# Fitting an antibody Fv to the N-terminal domain of TDP-43

The surface this antibody covers is mostly loop, with a stretch of helix and a little strand alongside. It belongs to a protein from Bilateria that contains the N-terminal domain of TAR DNA-binding protein 43 (TDP-43).

Target: MSIEYLQVAEDEGEEPIELPSEDDGTLLLSTLSAQFPGSSGLKYRNPESKSFRGVRLSEGRLHPPPDGGWGSQIFYCVFPKG

Starting Fv: VH: QVQLQQSGPELVRPGASVKMSCKASGYTTILAYFHWVKQRPGQALEWIGMIYRKTRVETLNQKFRGKATLNVDKSSNTAYMQLSSLTSEDSAVYYCARAHDDSTYWGQGTTLTVSS VL: DIQMTQSPASLSASVGETVTITCRASENVLKLLTWYQQKQGKSPQLLVYNADNLAEGVPSRFSGSGSGTQFSLKINSLQPEDFGGYFCQHSFGKEHTFGGGTKLEVK

Predicted complex (target, then binder):
């Protein structure tokens, strides 16, 4: 299986890094957390509305957006409150 | 509501293989996983692994690599687990579960007895 | 691999008492911690997900708490149907490890 990479930054305006997805197309939350300690998820900008969309988390895995996958867009970390 | 029906009890000889099933009915979400769990009498639950229904990609506990093989038939919404090279240590109740985010549903268990 | 240490292994209590069961993870698992109840001879049932959210239909006398490496399940005012087994499980990372379990028995 070939590895797909996705671009992740801690917040908008910061330089992204590439993180490897799993062979099922998902990103392990532990992979995200190793590079961005304490991150509990990802979000990205809806190119039309400019609002953020959340990336779905299920069973410790972040799932690619259903309509375009990870693609070339940049994803941003979500941190839990308190 | 999701309901899980597991296959009936199995009595097998050491060295054999067994394949058990877990049929899901009712509401199904795209992000659902089938999990398999082992429990010997009076002992803790032991996670065997899971399979993602959409992609059919399995993730196994390292302890069960080479012992367990997971599969899923998307059309019948049925998960399967095969256990190979059976020993008395494999005698247990085996549960399947369907899990995502805020819900987990368990099957009734399949009892496996490995006896010479 | 992340290890879950659950305590106590067994616990005796009377109807009406309040009890607390704990799980400790060997590494930070954020809030990806699930509690199950298992009555004798039955399948497990979901009680708490994401550390502190009650599953649908679970009585409000149950509550979960914690994050990171320390987690608790509290049962206020025990009822006869609450006696049985309790297990935690993390879902952080690749393998999803269970705690060793707690048998809650009537005194």
């Amino acid at each position: 299986m070939s590895i797909e990479y996705l671009q992740v930054a801690e917040d908008e305006g910061e330089e992204p890094i590439e993180l490897p997805s799993e062979d099922d197309g998902t990103l392990l939350l532990s992979t995200l957390s190793a590079q961005f300690p304490g991150s509990s998820g990802l979000k990205y900008r809806n190119p039309e509305s400019k609002s953020f969309r959340g990336v779905r988390l299920s069973e410790g895995r972040l799932h690619p957006p259903p309509d375009g996958g990870w693609g070339s867009q940049i994803f941003y970390c979500v941190f839990p409150k308190g | 509501q999701v309901q899980l029906q597991q296959s009936g009890p199995e009595l097998v000889r050491p060295g054999a293989s067994v394949k058990m099933s877990c049929k899901a009915s009712g509401y199904t979400t795209i992000l659902a996983y089938f999990h398999w769990v082992k429990q010997r009498p009076g002992q803790a639950l032991e996670w065997i692994g899971m399979i993602y229904r959409k992609t059919r990609v399995e993730t196994l506990n390292q302890k069960f690599r080479g012992k367990a093989t997971l599969n899923v038939d998307k059309s019948s919404n049925t998960a399967y687990m095969q256990l190979s090279s059976l020993t008395s240590e494999d005698s247990a109740v085996y549960y399947c579960a369907r899990a995502h985010d805020d819900s987990t549903y368990w099957g009734q268990g399949t009892t496996l007895t490995v006896s010479s | 691999d992340i290890q879950m240490t659950q305590s106590p292994a067994s616990l005796s209590a009377s109807v009406g008492e309040t009890v607390t069961i704990t799980c400790r993870a060997s590494e930070n698992v954020l809030k990806l911690l699930t509690w199950y109840q298992q009555k004798q001879g039955k399948s497990p049932q979901l009680l708490v997900y994401n550390a502190d959210n009650l599953a649908e239909g679970v009585p409000s006398r149950f509550s979960g708490s914690g994050s990171g490496t320390q987690f608790s399940l509290k049962i206020n005012s025990l009822q006869p149907e609450d006696f049985g087994g309790y297990f935690c499980q993390h879902s952080f990372g690749k393998e999803h490890t269970f705690g060793g379990g707690t048998k809650l028995e009537v005194k």

Numbering runs sequentially along each chain and follows no antibody scheme. At the start, the heavy chain meets target loop residues Asp24, Arg56, Glu59, Arg61 and His63. The light chain covers the target helix at Leu29, Ser30 and Ser33, and also reaches target Glu22, Ser40 and Glu59.

Every structure and effect on binding here is computed from a model's assessment of the interface, and none is measured. Each round alters the best design so far, the incumbent, and is judged against it.

## CDR-H2 and CDR-L1

Round 1 puts phenylalanine in place of heavy Met50 and alanine in place of light Leu32. Predicted affinity falls. In the incumbent, the methionine lies against target Arg61 and the leucine against target Leu29. The variant cannot be placed reliably, so its contacts are unknown. A rigid ring may crowd the first site, or alanine may leave a gap at the second.

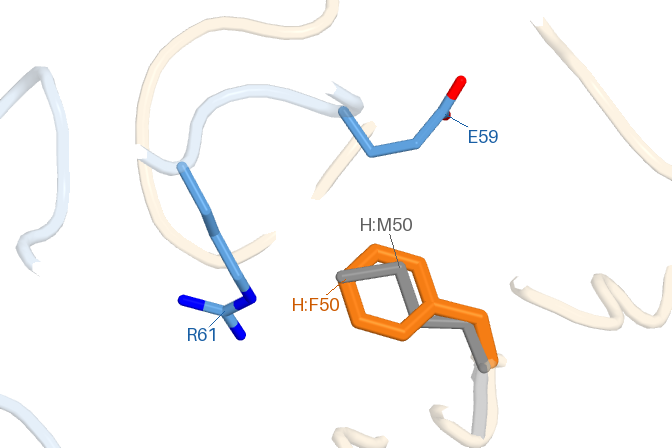
Phenylalanine in place of heavy Met50 near target Glu59 and Arg61, with the old side chain gray, the new one orange and the target blue. Throughout, dashed lines are the polar contacts of just the one model drawn; the text counts only contacts that most of the models share.

Round 2, with threonine in place of heavy Tyr52 and glutamine in place of light Leu30, is predicted to diminish binding. The tyrosine rests on target His63 and hydrogen-bonds to it, while the leucine touches target Leu29 and Ser40. No dependable complex emerges. Losing either the aromatic ring or the nonpolar leucine could be responsible, and the starting design stays.

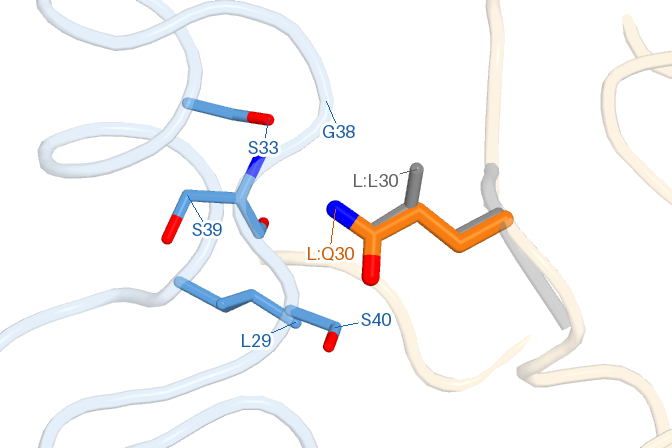
Glutamine in place of light Leu30, overlaid on the incumbent's pose near target Leu29 and Ser40.

## Around target Arg56

Round 3 places glutamate in CDR-H1, in place of heavy Leu31, and predicted affinity rises. Leucine leans on target Arg56 and His63. Glutamate gives up the histidine but still lies along the arginine and adds a salt bridge to it, which plausibly explains the gain. Nearby, heavy Tyr33 takes over from heavy Tyr52 in hydrogen-bonding to target His63, and heavy Ala99 comes against target Glu59. This variant becomes the incumbent.

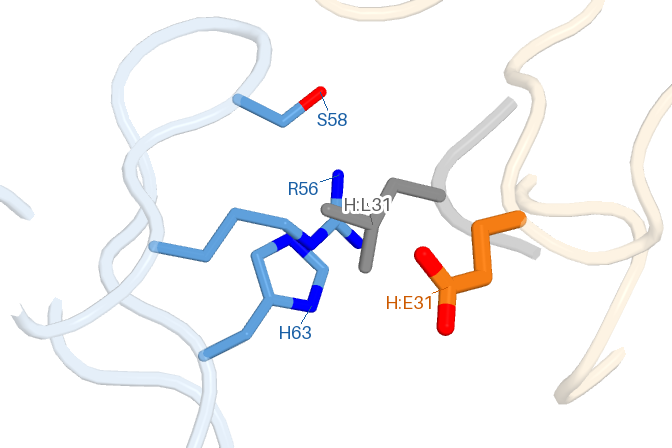
Glutamate in place of heavy Leu31, with target Arg56, Ser58 and His63.

Round 4 tries leucine in place of heavy Asp101, in CDR-H3. The variant is expected to be a much weaker binder and is dropped. Aspartate forms its own salt bridge with target Arg56, whereas the leucine version finds no convincing orientation. A hydrophobic side chain probably suits this charged neighborhood poorly.

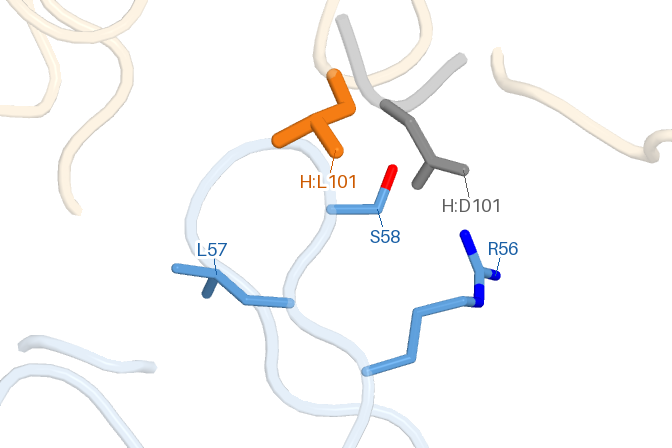
Leucine in place of heavy Asp101, overlaid on the incumbent's pose near target Arg56, Leu57 and Ser58.

With glutamate in place of heavy Asp101 in round 5, predicted affinity is about level, and the incumbent stays. The longer acid loses the bridge to target Arg56 and makes no lasting contact of its own. Negative charge in the vicinity may therefore matter more than that particular bridge.

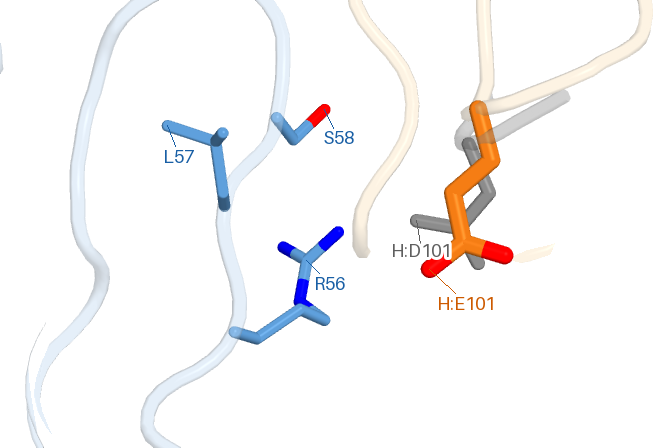
Glutamate in place of heavy Asp101, with target Arg56, Leu57 and Ser58.

In round 6, glycine in place of heavy Glu31 is predicted to diminish binding sharply. Glycine has no side chain to lie along target Arg56 or pair with its charge, and the complex becomes uncertain. Added backbone flexibility may compound the loss. Glutamate is retained.

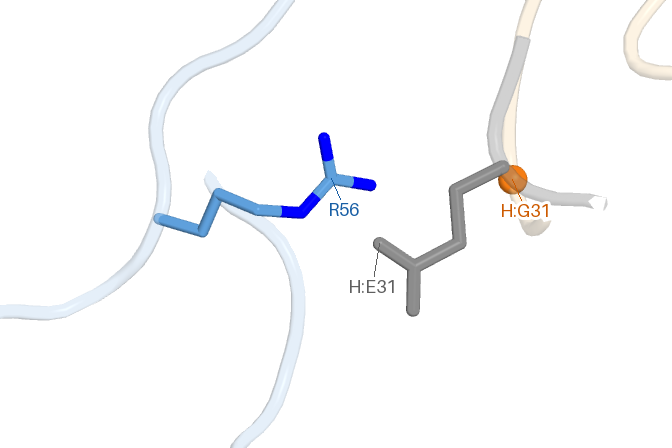
Glycine in place of heavy Glu31, overlaid on the incumbent's pose beside target Arg56.

Round 7 puts serine in place of heavy Asp101, and predicted affinity falls. Unlike aspartate, serine holds no steady contact with the target. The salt bridge from heavy Glu31 to target Arg56 also disappears, as does the hydrogen bond from heavy Tyr33 to target His63. Aspartate stays, and the series suggests an order of preference here: acidic, then small and polar, then hydrophobic.

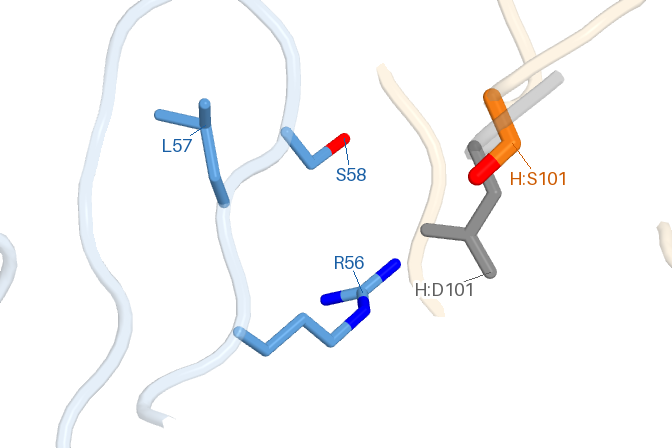
Serine in place of heavy Asp101, with target Arg56, Leu57 and Ser58.

Round 8 combines serine in place of heavy Glu31 with arginine in place of light His96. A far weaker binder is expected, and neither is kept. Serine cannot reproduce the salt bridge to target Arg56. The histidine, in CDR-L3, touches target Glu59 and hydrogen-bonds to its backbone, a fit that the longer arginine may spoil despite its complementary charge. The variant has no trustworthy structure, and the two effects cannot be separated.

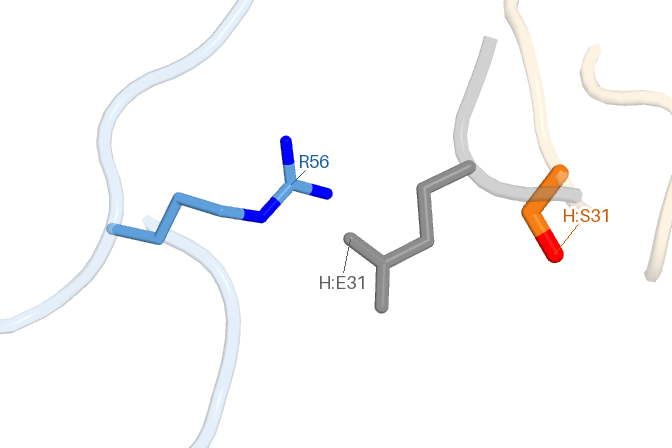
Serine in place of heavy Glu31, overlaid on the incumbent's pose beside target Arg56.

## Aromatic rings on the target helix and His63

Round 9 tests leucine in place of light Phe92, in CDR-L3. Predicted affinity falls. Phenylalanine spans target Leu29, Ser30 and Ser33, about one helical turn, while leucine reaches only the first two. Hydrophobic character alone seems insufficient without the ring's reach, and phenylalanine remains.

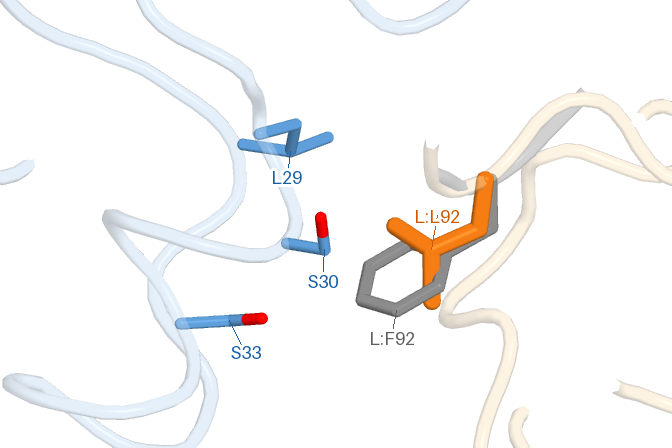
Leucine in place of light Phe92, with target Leu29, Ser30 and Ser33.

In round 10, asparagine in place of heavy Tyr33 is predicted to diminish binding greatly. This CDR-H1 tyrosine lies across target Glu59, Arg61 and His63 and hydrogen-bonds to the histidine. Asparagine can also form hydrogen bonds but is probably too small to cover that stretch. The variant has no settled placement and is discarded.

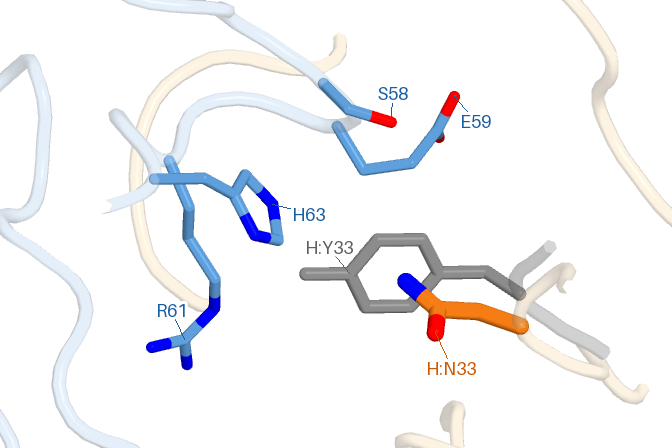
Asparagine in place of heavy Tyr33, overlaid on the incumbent's pose near target Glu59, Arg61 and His63.

Round 11 tries arginine in place of heavy Tyr33, and predicted affinity falls steeply. Again the new contacts cannot be read with confidence. Arginine might pair with target Glu59, but it also brings positive charge toward target Arg61. Since neither a short nor a long polar side chain serves, the site appears to favor the aromatic ring, which stays.

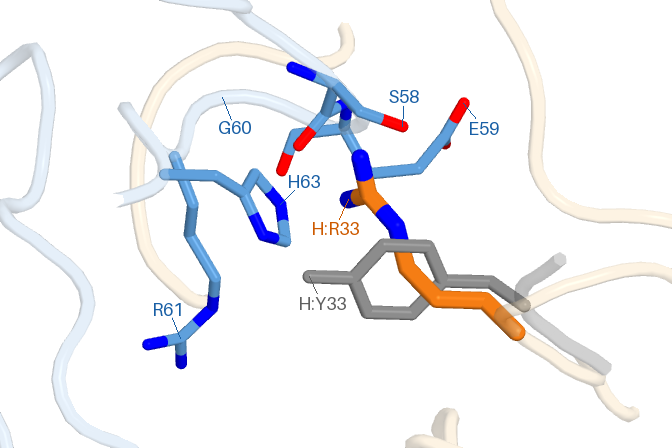
Arginine in place of heavy Tyr33, overlaid on the incumbent's pose near target Glu59, Arg61 and His63.

With aspartate in place of heavy Tyr52, the round 12 variant is expected to be a much weaker binder. The CDR-H2 tyrosine rests against target His63, and without it no reliable complex is predicted. The likely cost is lost ring packing, consistent with round 2, perhaps with added repulsion from target Asp24. The incumbent is unchanged.

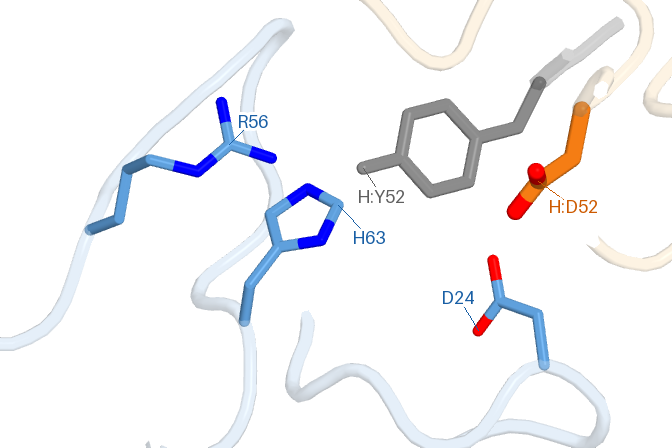
Aspartate in place of heavy Tyr52, overlaid on the incumbent's pose near target Asp24, Arg56 and His63.

## The light-chain loops and the edge of CDR-H2

Round 13 pairs leucine in place of light Phe92 with valine in place of light Glu95. Predicted affinity falls, and both are set aside. Leucine again misses target Ser33, and light Leu30 loses touch with target Ser40. Neither glutamate nor valine at light position 95 engages the target consistently, so valine apparently offers nothing to make up for the missing ring.

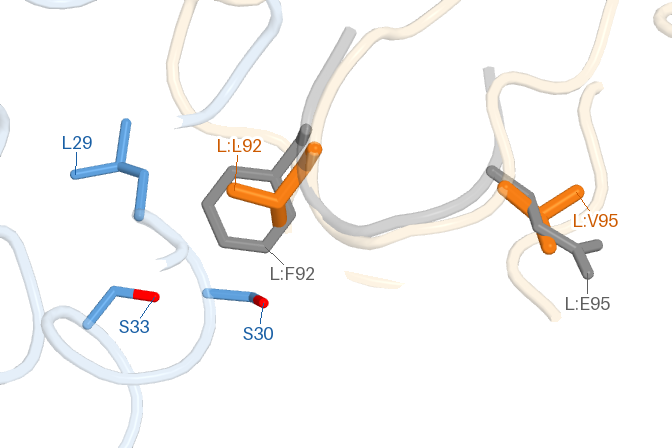
Leucine in place of light Phe92 and valine in place of light Glu95, with target Leu29, Ser30 and Ser33.

Round 14 introduces glutamate in place of heavy Arg56 and methionine in place of light Leu32. Together they are predicted to boost binding, and both enter the incumbent. The longer, flexible methionine in CDR-L1 keeps leucine's contact with target Leu29 and extends to target Leu57. Heavy position 56 has no stable target contact before or after. Broader hydrophobic packing, the charge reversal or both could explain the gain, which comes even though heavy Asp101 loses its salt bridge to target Arg56.

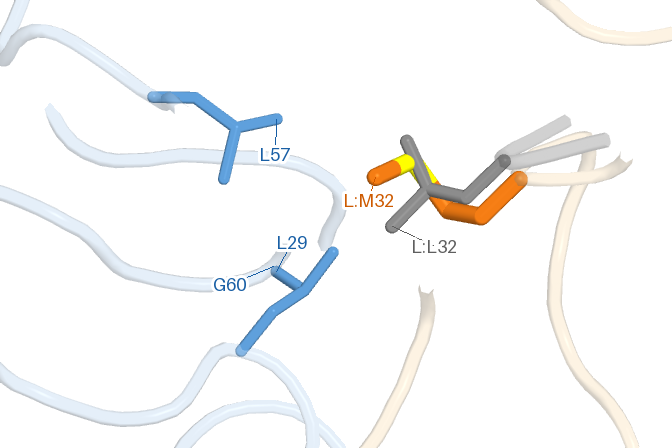
Methionine in place of light Leu32, with target Leu29, Leu57 and Gly60.

Round 15 puts tyrosine in place of light His96, and predicted affinity falls sharply. Tyrosine preserves the hydrogen bond to the backbone of target Glu59 but no longer nestles against that residue. Heavy Tyr33 loses its contact with target Ser58 and its hydrogen bond to target His63, while heavy Met50 parts from target Glu59. The larger ring may be nudging this target loop away from the heavy chain. Histidine is kept.

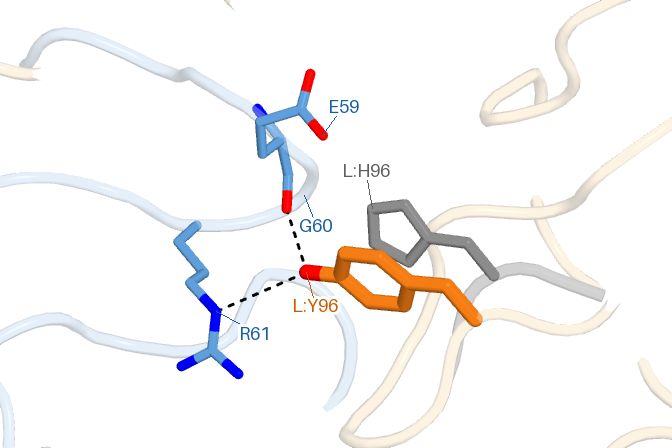
Tyrosine in place of light His96, with target Glu59, Gly60 and Arg61.

In round 16, methionine in place of light Lys94 is expected to give a far weaker binder. This CDR-L3 lysine lies against target Leu28 and forms a salt bridge with target Glu22. The variant cannot be positioned with confidence, but methionine is similarly long and unbranched, which points to the missing charge as the likely cause. Lysine stays.

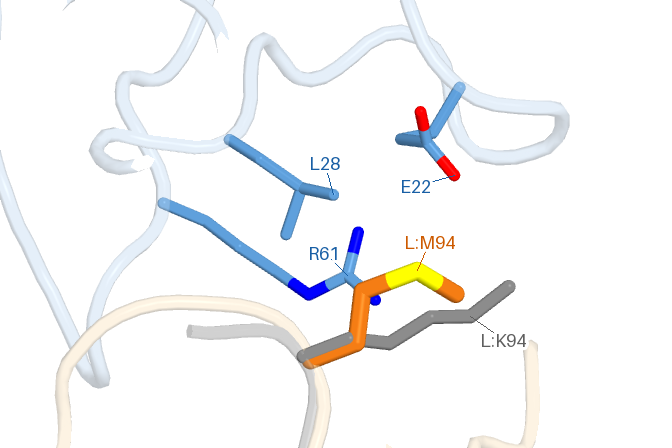
Methionine in place of light Lys94, overlaid on the incumbent's pose near target Glu22, Leu28 and Arg61.

Round 17 tries alanine in place of heavy Arg53, in CDR-H2. Predicted affinity rises, and the substitution is adopted. Neither side chain touches the target persistently, so contacts do not explain the result. One possibility is that a less positive heavy chain sits more easily near the target's arginines.

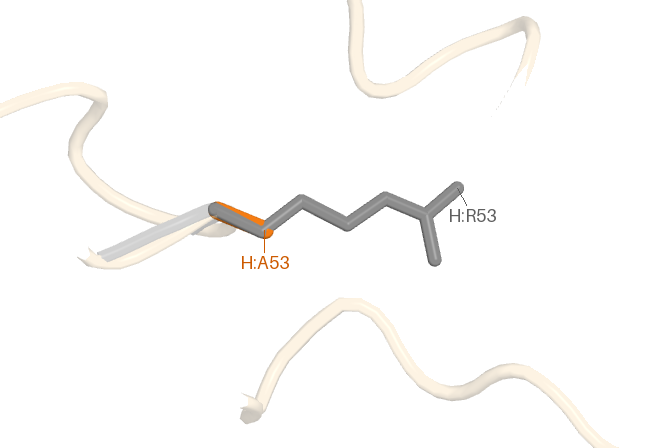
Alanine in place of heavy Arg53, with no target residue close enough to draw.

## The interface as a whole

The best design overall carries glutamate in place of heavy Leu31, alanine in place of heavy Arg53, glutamate in place of heavy Arg56 and methionine in place of light Leu32. It is expected to be a much stronger binder than the starting Fv, although confidence in its modelled interface is only moderate.

Final Fv: VH: QVQLQQSGPELVRPGASVKMSCKASGYTTIEAYFHWVKQRPGQALEWIGMIYAKTEVETLNQKFRGKATLNVDKSSNTAYMQLSSLTSEDSAVYYCARAHDDSTYWGQGTTLTVSS VL: DIQMTQSPASLSASVGETVTITCRASENVLKMLTWYQQKQGKSPQLLVYNADNLAEGVPSRFSGSGSGTQFSLKINSLQPEDFGGYFCQHSFGKEHTFGGGTKLEVK

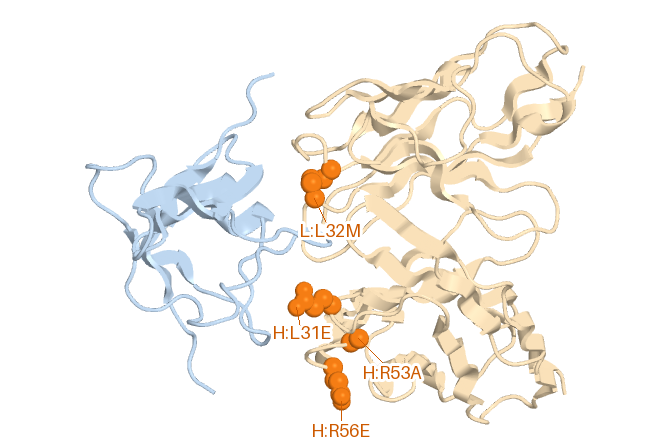
The final complex, with the target pale blue, the binder pale orange and the side chains that differ from the start as orange spheres.

Along the target loop from Arg56 to His63, the predictions favor glutamate at heavy 31 to pair with target Arg56, tyrosines at heavy 33 and 52 against target His63, and a compact histidine at light 96 against target Glu59. They also prefer an acid at heavy 101, even without a steady salt bridge.

On the target helix, they favor a broad aromatic ring at light 92, with nearby light Lys94 supplying a positive partner for target Glu22. Methionine at light 32 links target Leu29 and Leu57, though its contribution is never isolated. Less positive charge at the edge of CDR-H2 also appears helpful.

The predictions argue against trading the contacting rings for smaller or charged side chains, neutralizing heavy Glu31, heavy Asp101 or light Lys94, and enlarging light His96.